# Reading the interface between a minibinder and a Pectobacterium phage tail protein

The starting design is a 78-residue helical minibinder that rests its third and fourth helices against a phage tail protein from Pectobacterium, or possibly one domain of that protein.

Target sequence: MNYKNLLQPDNVPVKTTILGHPVFLCRMTAKQLDDYEKAVAAVPDGKDQASEKSRLGIQLILDALRNEDGSTPKPSELPKVDDLLASRSPGDLLEAMVAVQTVSWSTRAEAEKN

Starting binder: HAFEEIKSARDRLRKVLKDEAIEKLLDKAMEEFEGGNTAEAAQYFLELFQLALRSGDKEVVKAVKEFFRAFRESIRKQ

In silico complex, binder last:
Amino acid sequence: MNYKNLLQPDNVPVKTTILGHPVFLCRMTAKQLDDYEKAVAAVPDGKDQASEKSRLGIQLILDALRNEDGSTPKPSELPKVDDLLASRSPGDLLEAMVAVQTVSWSTRAEAEKN
Amino acid sequence: HAFEEIKSARDRLRKVLKDEAIEKLLDKAMEEFEGGNTAEAAQYFLELFQLALRSGDKEVVKAVKEFFRAFRESIRKQ
């Protein structure tokens, strides 16, 4: 029995809706979510705090996007972080972030319902 | 009324909380929301949501999702 296979994740993306558009999301690793949380916690208090945290959240969303076959989209196929920040309300981005985190923390069946 | 719904959801969430860090984030989210600072309130909610998910407490997660629905509805009316 080779338990190194435990390192091989499920590569089947979750189909869902983000910002009104159908997308495919990967389930983020524990390290990716931990790194995001640490980066958010490191943002200094101040007038730019919310926008800096929003940029980190948008990057997490972009890092979660997959093609239907599970491959990573080309950088040219992704919107730029600042363009999303400029075009979407805080409520829109909040909904998108909730969807991305829900996919990672729930079972596959629960994630597909959301 | 949207303020009544979010305050009611806040109160229901507080009844199931046992984590001081989550309570503090809830208070900050409400303070920013009541001050009209929607972007700041959204970020405190995301931090709160992350802690709730990490806790593994399904009752807390359910209450946070109910708060999110009320919060989202209130934002749409602004």
């Amino acid at each position: 029995m080779n338990y190194k296979n435990l390192l091989q994740p499920d590569n089947v993306p979750v189909k869902t809706t983000i910002l009104g558009h159908p997308v495919f999301l990967c389930r983020m690793t524990a390290k990716q979510l931990d790194d995001y949380e640490k980066a958010v916690a490191a943002v200094p208090d101040g007038k730019d705090q919310a926008s800096e945290k929003s940029r980190l959240g948008i990057q997490l969303i972009l890092d979660a996007l997959r093609n239907e076959d599970g491959s990573t989209p080309k950088p040219s196929e992704l919107p730029k972080v600042d363009d999303l920040l400029a075009s979407r309300s805080p409520g829109d981005l909040l909904e998108a972030m909730v969807a991305v985190q829900t996919v990672s923390w729930s079972t596959r069946a629960e994630a597909e319902k959301n | 009324h949207a303020f009544e719904e979010i305050k009611s959801a806040r109160d229901r969430l507080r009844k199931v909380l046992k984590d001081e860090a989550i309570e503090k984030l809830l208070d900050k989210a409400m303070e920013e929301f009541e001050g009209g600072n929607t972007a700041e309130a959204a970020q405190y909610f995301l931090e709160l949501f992350q802690l709730a998910l990490r806790s593994g407490d399904k009752e807390v997660v359910k209450a946070v999702k109910e708060f999110f629905r009320a919060f989202r509805e209130s934002i749409r009316k602004q």

The binder's Phe45, Leu46, Phe49, Leu53, Phe68 and Phe71 lie along a target helix bearing Leu94, Met97, Val98 and Trp105. Beside them, binder Gln43 hydrogen bonds to target Ser54, while binder Glu47, Arg54 and Arg72 form salt bridges with target Lys53, Glu37 and Glu95, respectively.

All the structures and outcomes here are model predictions, and none has been checked by experiment. Each step makes a swap in the baseline, meaning the best design so far.

## Step 1: Arg72Leu

The Arg72Leu variant has higher predicted affinity than the starting design. In helix 4, the arginine lies against target Glu95 and pairs with its charge. Leucine gives up that salt bridge but still touches Glu95 and adds target Gly91. Glycine leaves the helix surface open, and covering it with a compact hydrophobic group is plausibly worth more than the ion pair. Leu72 enters the baseline.

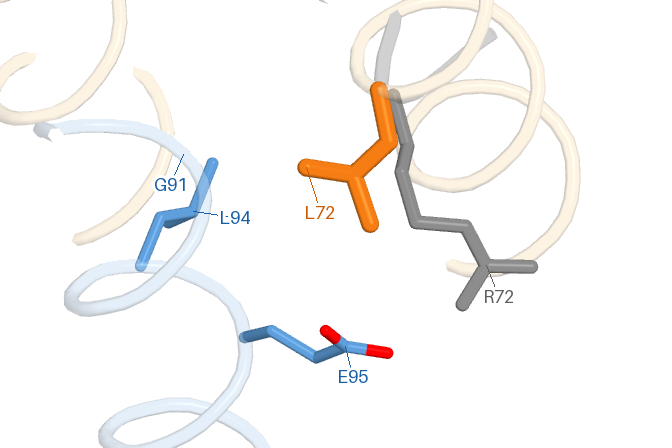
Arg72Leu beside target Gly91, Leu94 and Glu95, with the old side chain in gray, the new one in orange and target residues in blue. The close-ups each come from a single predicted structure, whose polar contacts are dashed; the discussion ignores those that don't recur across predictions.

## Step 2: Gln43Glu

For Gln43Glu, the prediction is that binding goes down. Both side chains reach from helix 3 to target Ala50 and Lys53 and hydrogen bond to Ser54. Elsewhere, binder Phe45 gains target Val98 and binder Gln50 loses target Tyr36. With the local contacts unchanged, the cause is uncertain, but a carboxylate is costlier to strip of water than an amide, and this one gains no salt bridge to Lys53 in return. Gln43 stays.

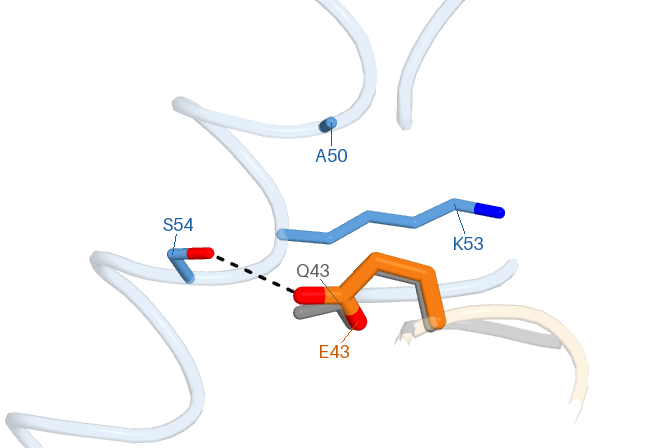
Gln43Glu with target Ala50, Lys53 and Ser54.

## Step 3: Phe49Glu

The modelled interaction of the Phe49Glu variant loses a great deal of strength against the baseline. The phenylalanine, on helix 3, covers target Val98, whereas with glutamate the binder cannot be placed reliably at all. Removing a ring and pushing a charge toward a hydrophobic surface is the likely trouble. Phe49 is kept.

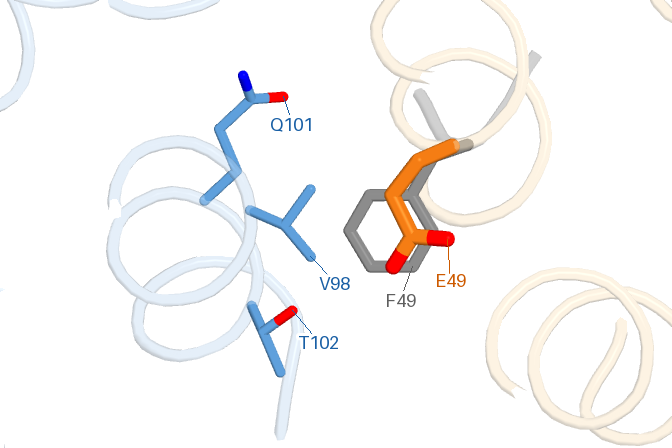
Phe49Glu near target Val98, Gln101 and Thr102.

## Step 4: Leu72Ile

Introduced into the baseline, Leu72Ile produces essentially no change in predicted binding. Leucine touches target Gly91 and Glu95; isoleucine keeps Gly91 and trades Glu95 for Leu94. This suggests that the site welcomes an aliphatic side chain of this size and cares little where it branches. With nothing gained, Leu72 remains.

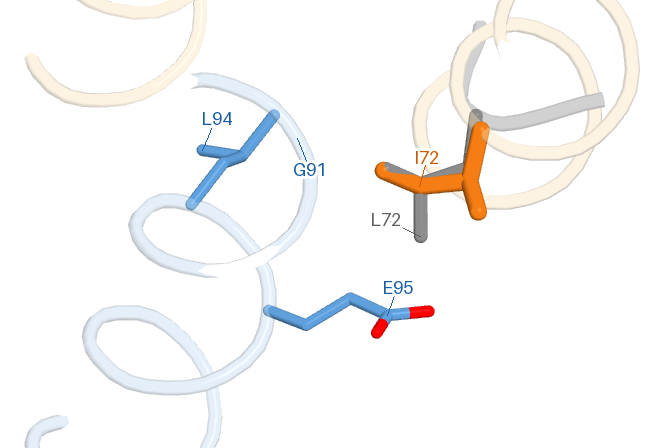
Leu72Ile alongside target Gly91, Leu94 and Glu95.

## Step 5: Gln43Arg

The binder with Gln43Arg is expected to bind far less avidly than the baseline. Glutamine fits against target Ala50 and Lys53 and hydrogen bonds to Ser54, but the arginine variant yields no dependable binding mode. A longer, positive side chain could crowd the site and repel Lys53. Since glutamate also loses here, a neutral amide seems the better match, and Gln43 is retained.

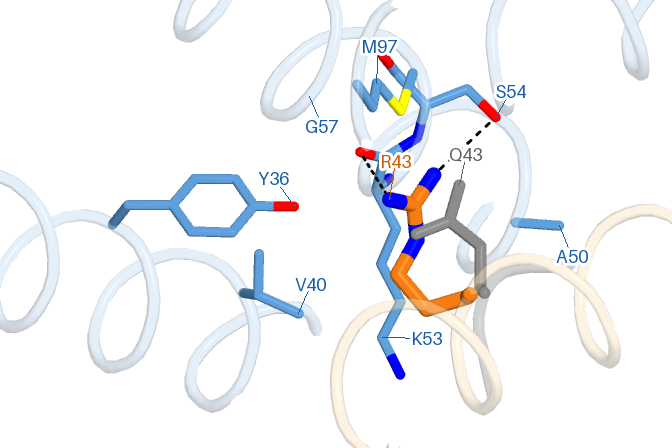
Gln43Arg among target residues including Tyr36, Val40, Ala50, Lys53, Ser54 and Met97.

## Step 6: Gln50Lys

Adding Gln50Lys should, by the model, make binding much weaker. In the baseline this helix 3 glutamine nestles among target Tyr36, Glu37 and Gln101. With lysine, the arrangement of the complex becomes uncertain. Nearby Glu37 might seem to invite a positive charge, but the site is probably too enclosed for one, and lysine cannot both donate and accept hydrogen bonds as an amide does. The swap is dropped.

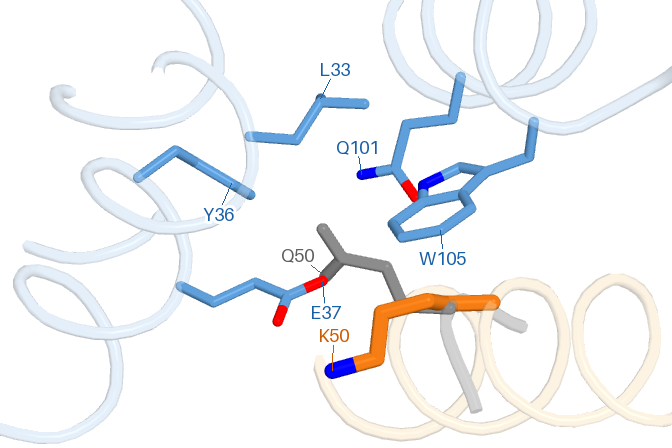
Gln50Lys with target Leu33, Tyr36, Glu37, Gln101 and Trp105.

## Step 7: Glu66Ala

With Glu66Ala, computed affinity rises above the baseline. Neither side chain at this helix 4 position makes lasting contact with the target. The differences appear elsewhere: binder Thr38 meets target Pro90, binder Arg76 forms a salt bridge with target Asp92, and binder Gln50 loses target Tyr36. The effect looks indirect, perhaps because alanine favors a helix or because one less negative charge suits this partly acidic surface. Ala66 is carried forward.

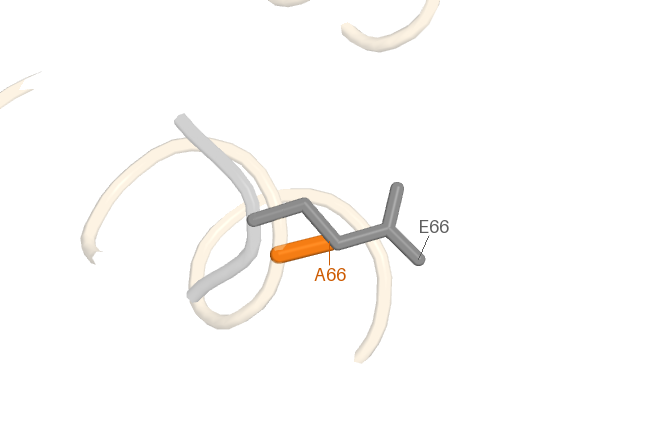
Glu66Ala, with no target residue close enough to be drawn.

## Step 8: Phe68Tyr

The call for Phe68Tyr is that predicted binding is up. From helix 4, phenylalanine touches target Leu94, Glu95 and Val98, and tyrosine holds on to Leu94 and Val98. Meanwhile, binder Glu47 and Gln50 regain contact with target Val40 and Tyr36, respectively. No hydrogen bond from the new hydroxyl to the target appears, so the benefit may come from a small reseating of the binder with the ring still in place. Tyr68 joins the baseline.

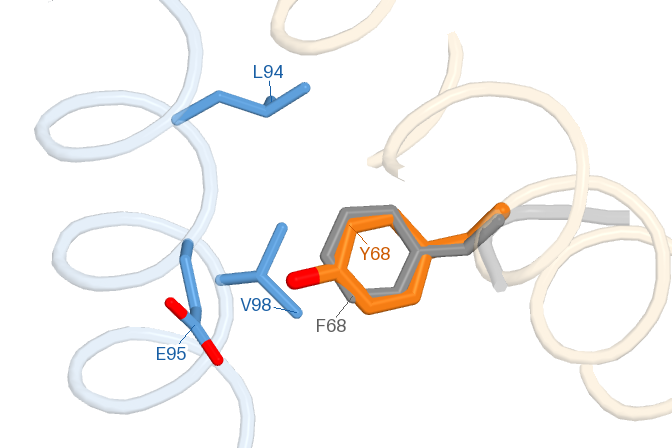
Phe68Tyr against target Leu94, Glu95 and Val98.

## Step 9: Ala39Leu

The Ala39Leu variant is predicted to keep about the strength of the baseline interaction. Alanine, near the start of helix 3, touches target Pro90, and leucine extends to target Ala50 as well. There is apparently room for a larger group, but the added contact brings no clear benefit. Ala39 stays.

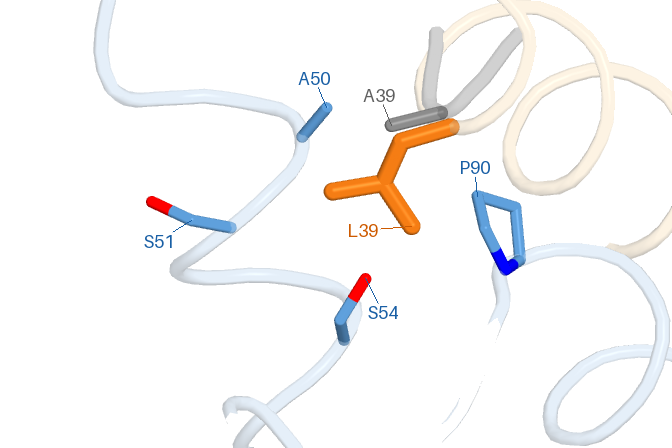
Ala39Leu near target Ala50, Ser51, Ser54 and Pro90.

## Step 10: Ile75Phe

Placed in the baseline, Ile75Phe produces a large loss in computed binding. The isoleucine, in helix 4, only grazes target Gly91, while phenylalanine presses against both Gly91 and Leu94. However, binder Arg76 loses its salt bridge to target Asp92, and binder Gln50 loses target Glu37. The ring may act as a wedge, making contacts of its own while disturbing the fit around it. Ile75 is kept.

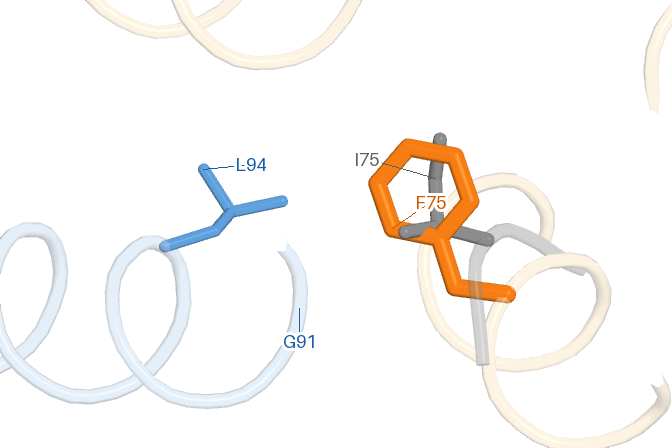
Ile75Phe beside target Gly91 and Leu94.

## Step 11: Arg54Thr

A binder carrying Arg54Thr is expected to bind less avidly than the baseline. At the far end of helix 3, arginine lies against target Trp105 and forms a salt bridge with target Glu37. Threonine still touches the tryptophan but is short and uncharged, and the missing bridge is the simplest explanation for the loss. The swap is not adopted.

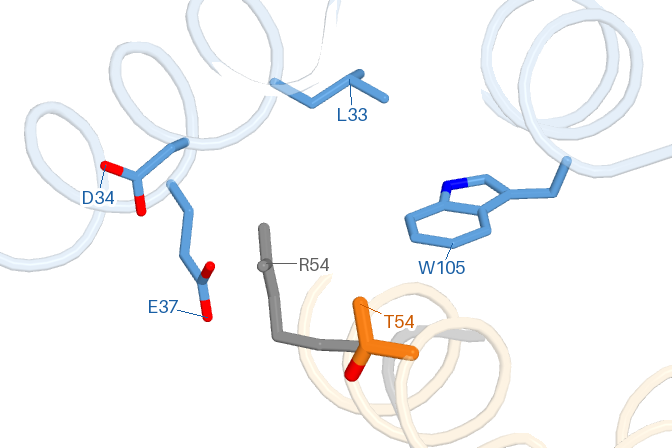
Arg54Thr with target Leu33, Asp34, Glu37 and Trp105.

## Step 12: Tyr68Glu

Adding Tyr68Glu makes predicted binding far weaker. Tyrosine spans target Leu94 and Val98, whereas glutamate reaches only Val98, and the salt bridge from binder Arg76 to target Asp92 disappears. The swap probably costs twice, removing cover from a hydrophobic patch and bringing a negative charge near target Glu95. Tyr68 remains.

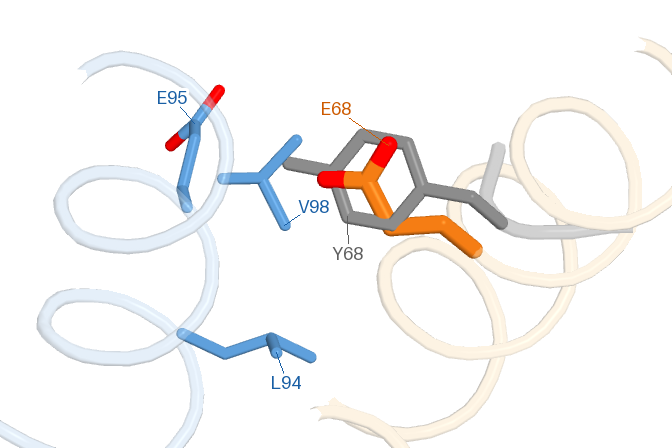
Tyr68Glu near target Leu94, Glu95 and Val98.

## Step 13: Arg54Lys

The Arg54Lys variant shows increased predicted affinity relative to the baseline. Lysine preserves both the salt bridge to target Glu37 and the contact with Trp105. Nearby, binder Gln50 loses touch with Glu37 but gains a hydrogen bond to target Gln101, which binder Leu53 now contacts too. Taken with the threonine result, this suggests that the positive charge matters and that a slimmer group lets its neighbors settle better. Lys54 goes into the baseline.

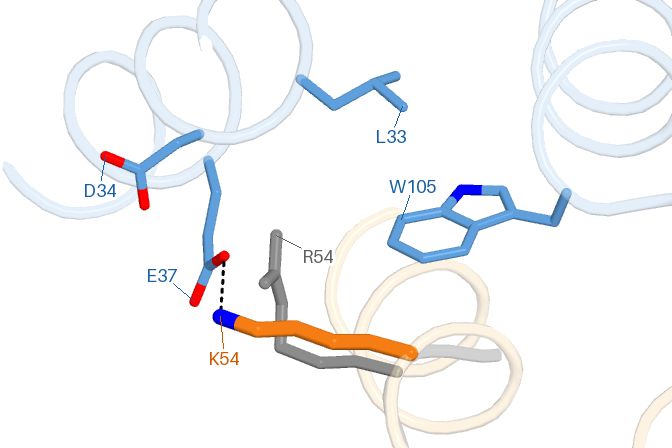
Arg54Lys with target Leu33, Asp34, Glu37 and Trp105.

## Step 14: Tyr68Ile

For Tyr68Ile, modelled binding is sharply down. Isoleucine touches target Leu94 and Val98, just as tyrosine does. Elsewhere, binder Ala42 gains target Pro90, but binder Leu53 loses target Gln101 and the bridge from binder Arg76 to target Asp92 breaks. Hydrophobicity alone seems insufficient. Phenylalanine and tyrosine both serve here while glutamate and isoleucine fare badly, which points to a need for a broad aromatic ring. Tyr68 is retained.

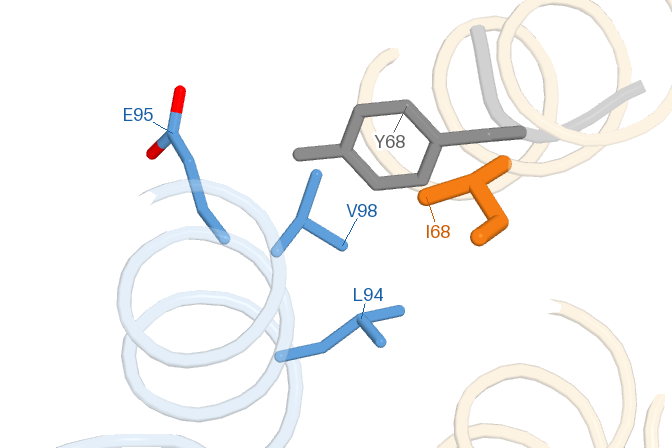
Tyr68Ile against target Leu94, Glu95 and Val98.

## Step 15: Phe45Leu

With Phe45Leu, the predicted interaction loses strength against the baseline. Either side chain reaches target Leu94 from helix 3, but with leucine, binder Thr38 slips off target Pro90 and binder Phe49 off target Gln101. The larger ring may fill out the hydrophobic cluster and steady the helix along its length. Phe45 stays.

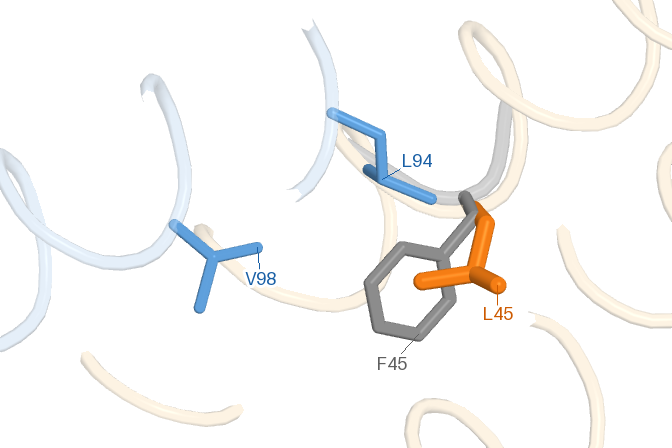
Phe45Leu beside target Leu94 and Val98.

## Step 16: Leu51Phe

Introduced into the baseline, Leu51Phe produces a steep drop in predicted binding. This helix 3 leucine only brushes target Glu37, and phenylalanine finds no consistent partner on the target. Next door, binder Gln50 loses both its contact with target Tyr36 and its hydrogen bond to Gln101. The extra bulk may upset the binder's own packing and displace that glutamine, although the contacts cannot establish this. Leu51 is kept.

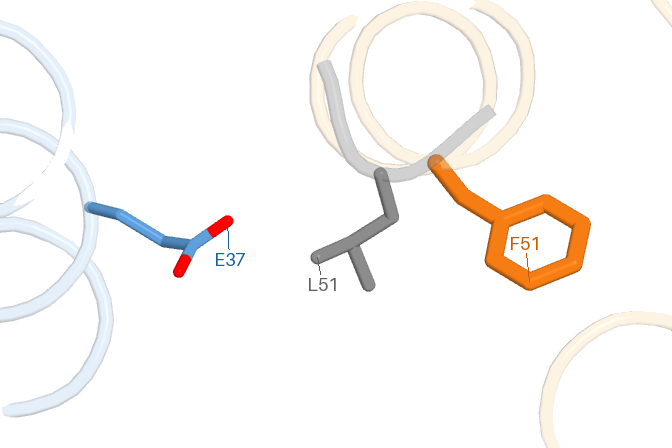
Leu51Phe near target Glu37.

## The final design: Arg54Lys/Glu66Ala/Phe68Tyr/Arg72Leu

The best design overall is the baseline reached at step 13. It is predicted to bind far better than the starting design, and its interface is modelled with confidence.

Final binder: HAFEEIKSARDRLRKVLKDEAIEKLLDKAMEEFEGGNTAEAAQYFLELFQLALKSGDKEVVKAVKAFYRAFLESIRKQ

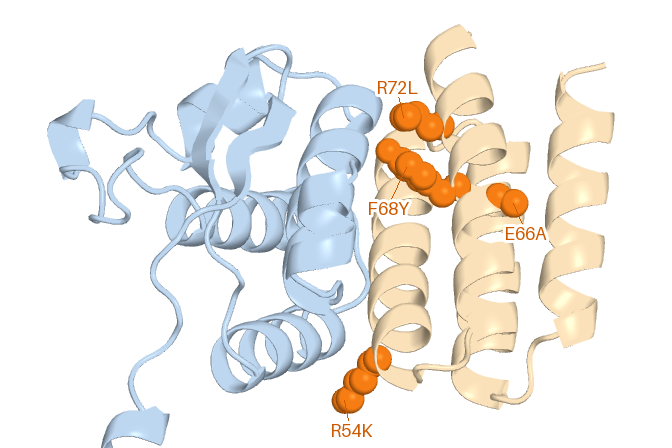
The whole final complex, with the target in pale blue, the binder in pale orange and the side chains that differ from the start as orange spheres.

## What this target wants from a binder

The predictions favor a hydrophobic center over target Leu94, Met97 and Val98, supplied by binder Phe45, Leu46, Phe49, Tyr68 and Phe71. Rings are preferred at 45, 49 and 68, with tyrosine the best tried at 68; positions 46 and 71 go untested. At binder position 72, leucine or isoleucine suits the surface around target Gly91.

Around that center, the models favor neutral glutamines at binder positions 43 and 50. Gln43 hydrogen bonds to target Ser54, and Gln50 to target Gln101 and the backbone of Leu33. Position 54 does best with a positive side chain, preferably lysine, that pairs with target Glu37 while lying against Trp105. Salt bridges from binder Glu47 to target Lys53 and from binder Arg76 to target Asp92 and Glu95 complete the rim, though neither binder residue is varied. Away from the interface, alanine is preferred to glutamate at 66.

The predictions argue against the charges tried at binder positions 43, 49, 50 and 68, against trading the rings at 45 and 68 for aliphatic groups, and against phenylalanine at 51 or 75. Extra contact alone is a poor guide: it brings nothing at 39, and at 75 it comes with a large predicted loss.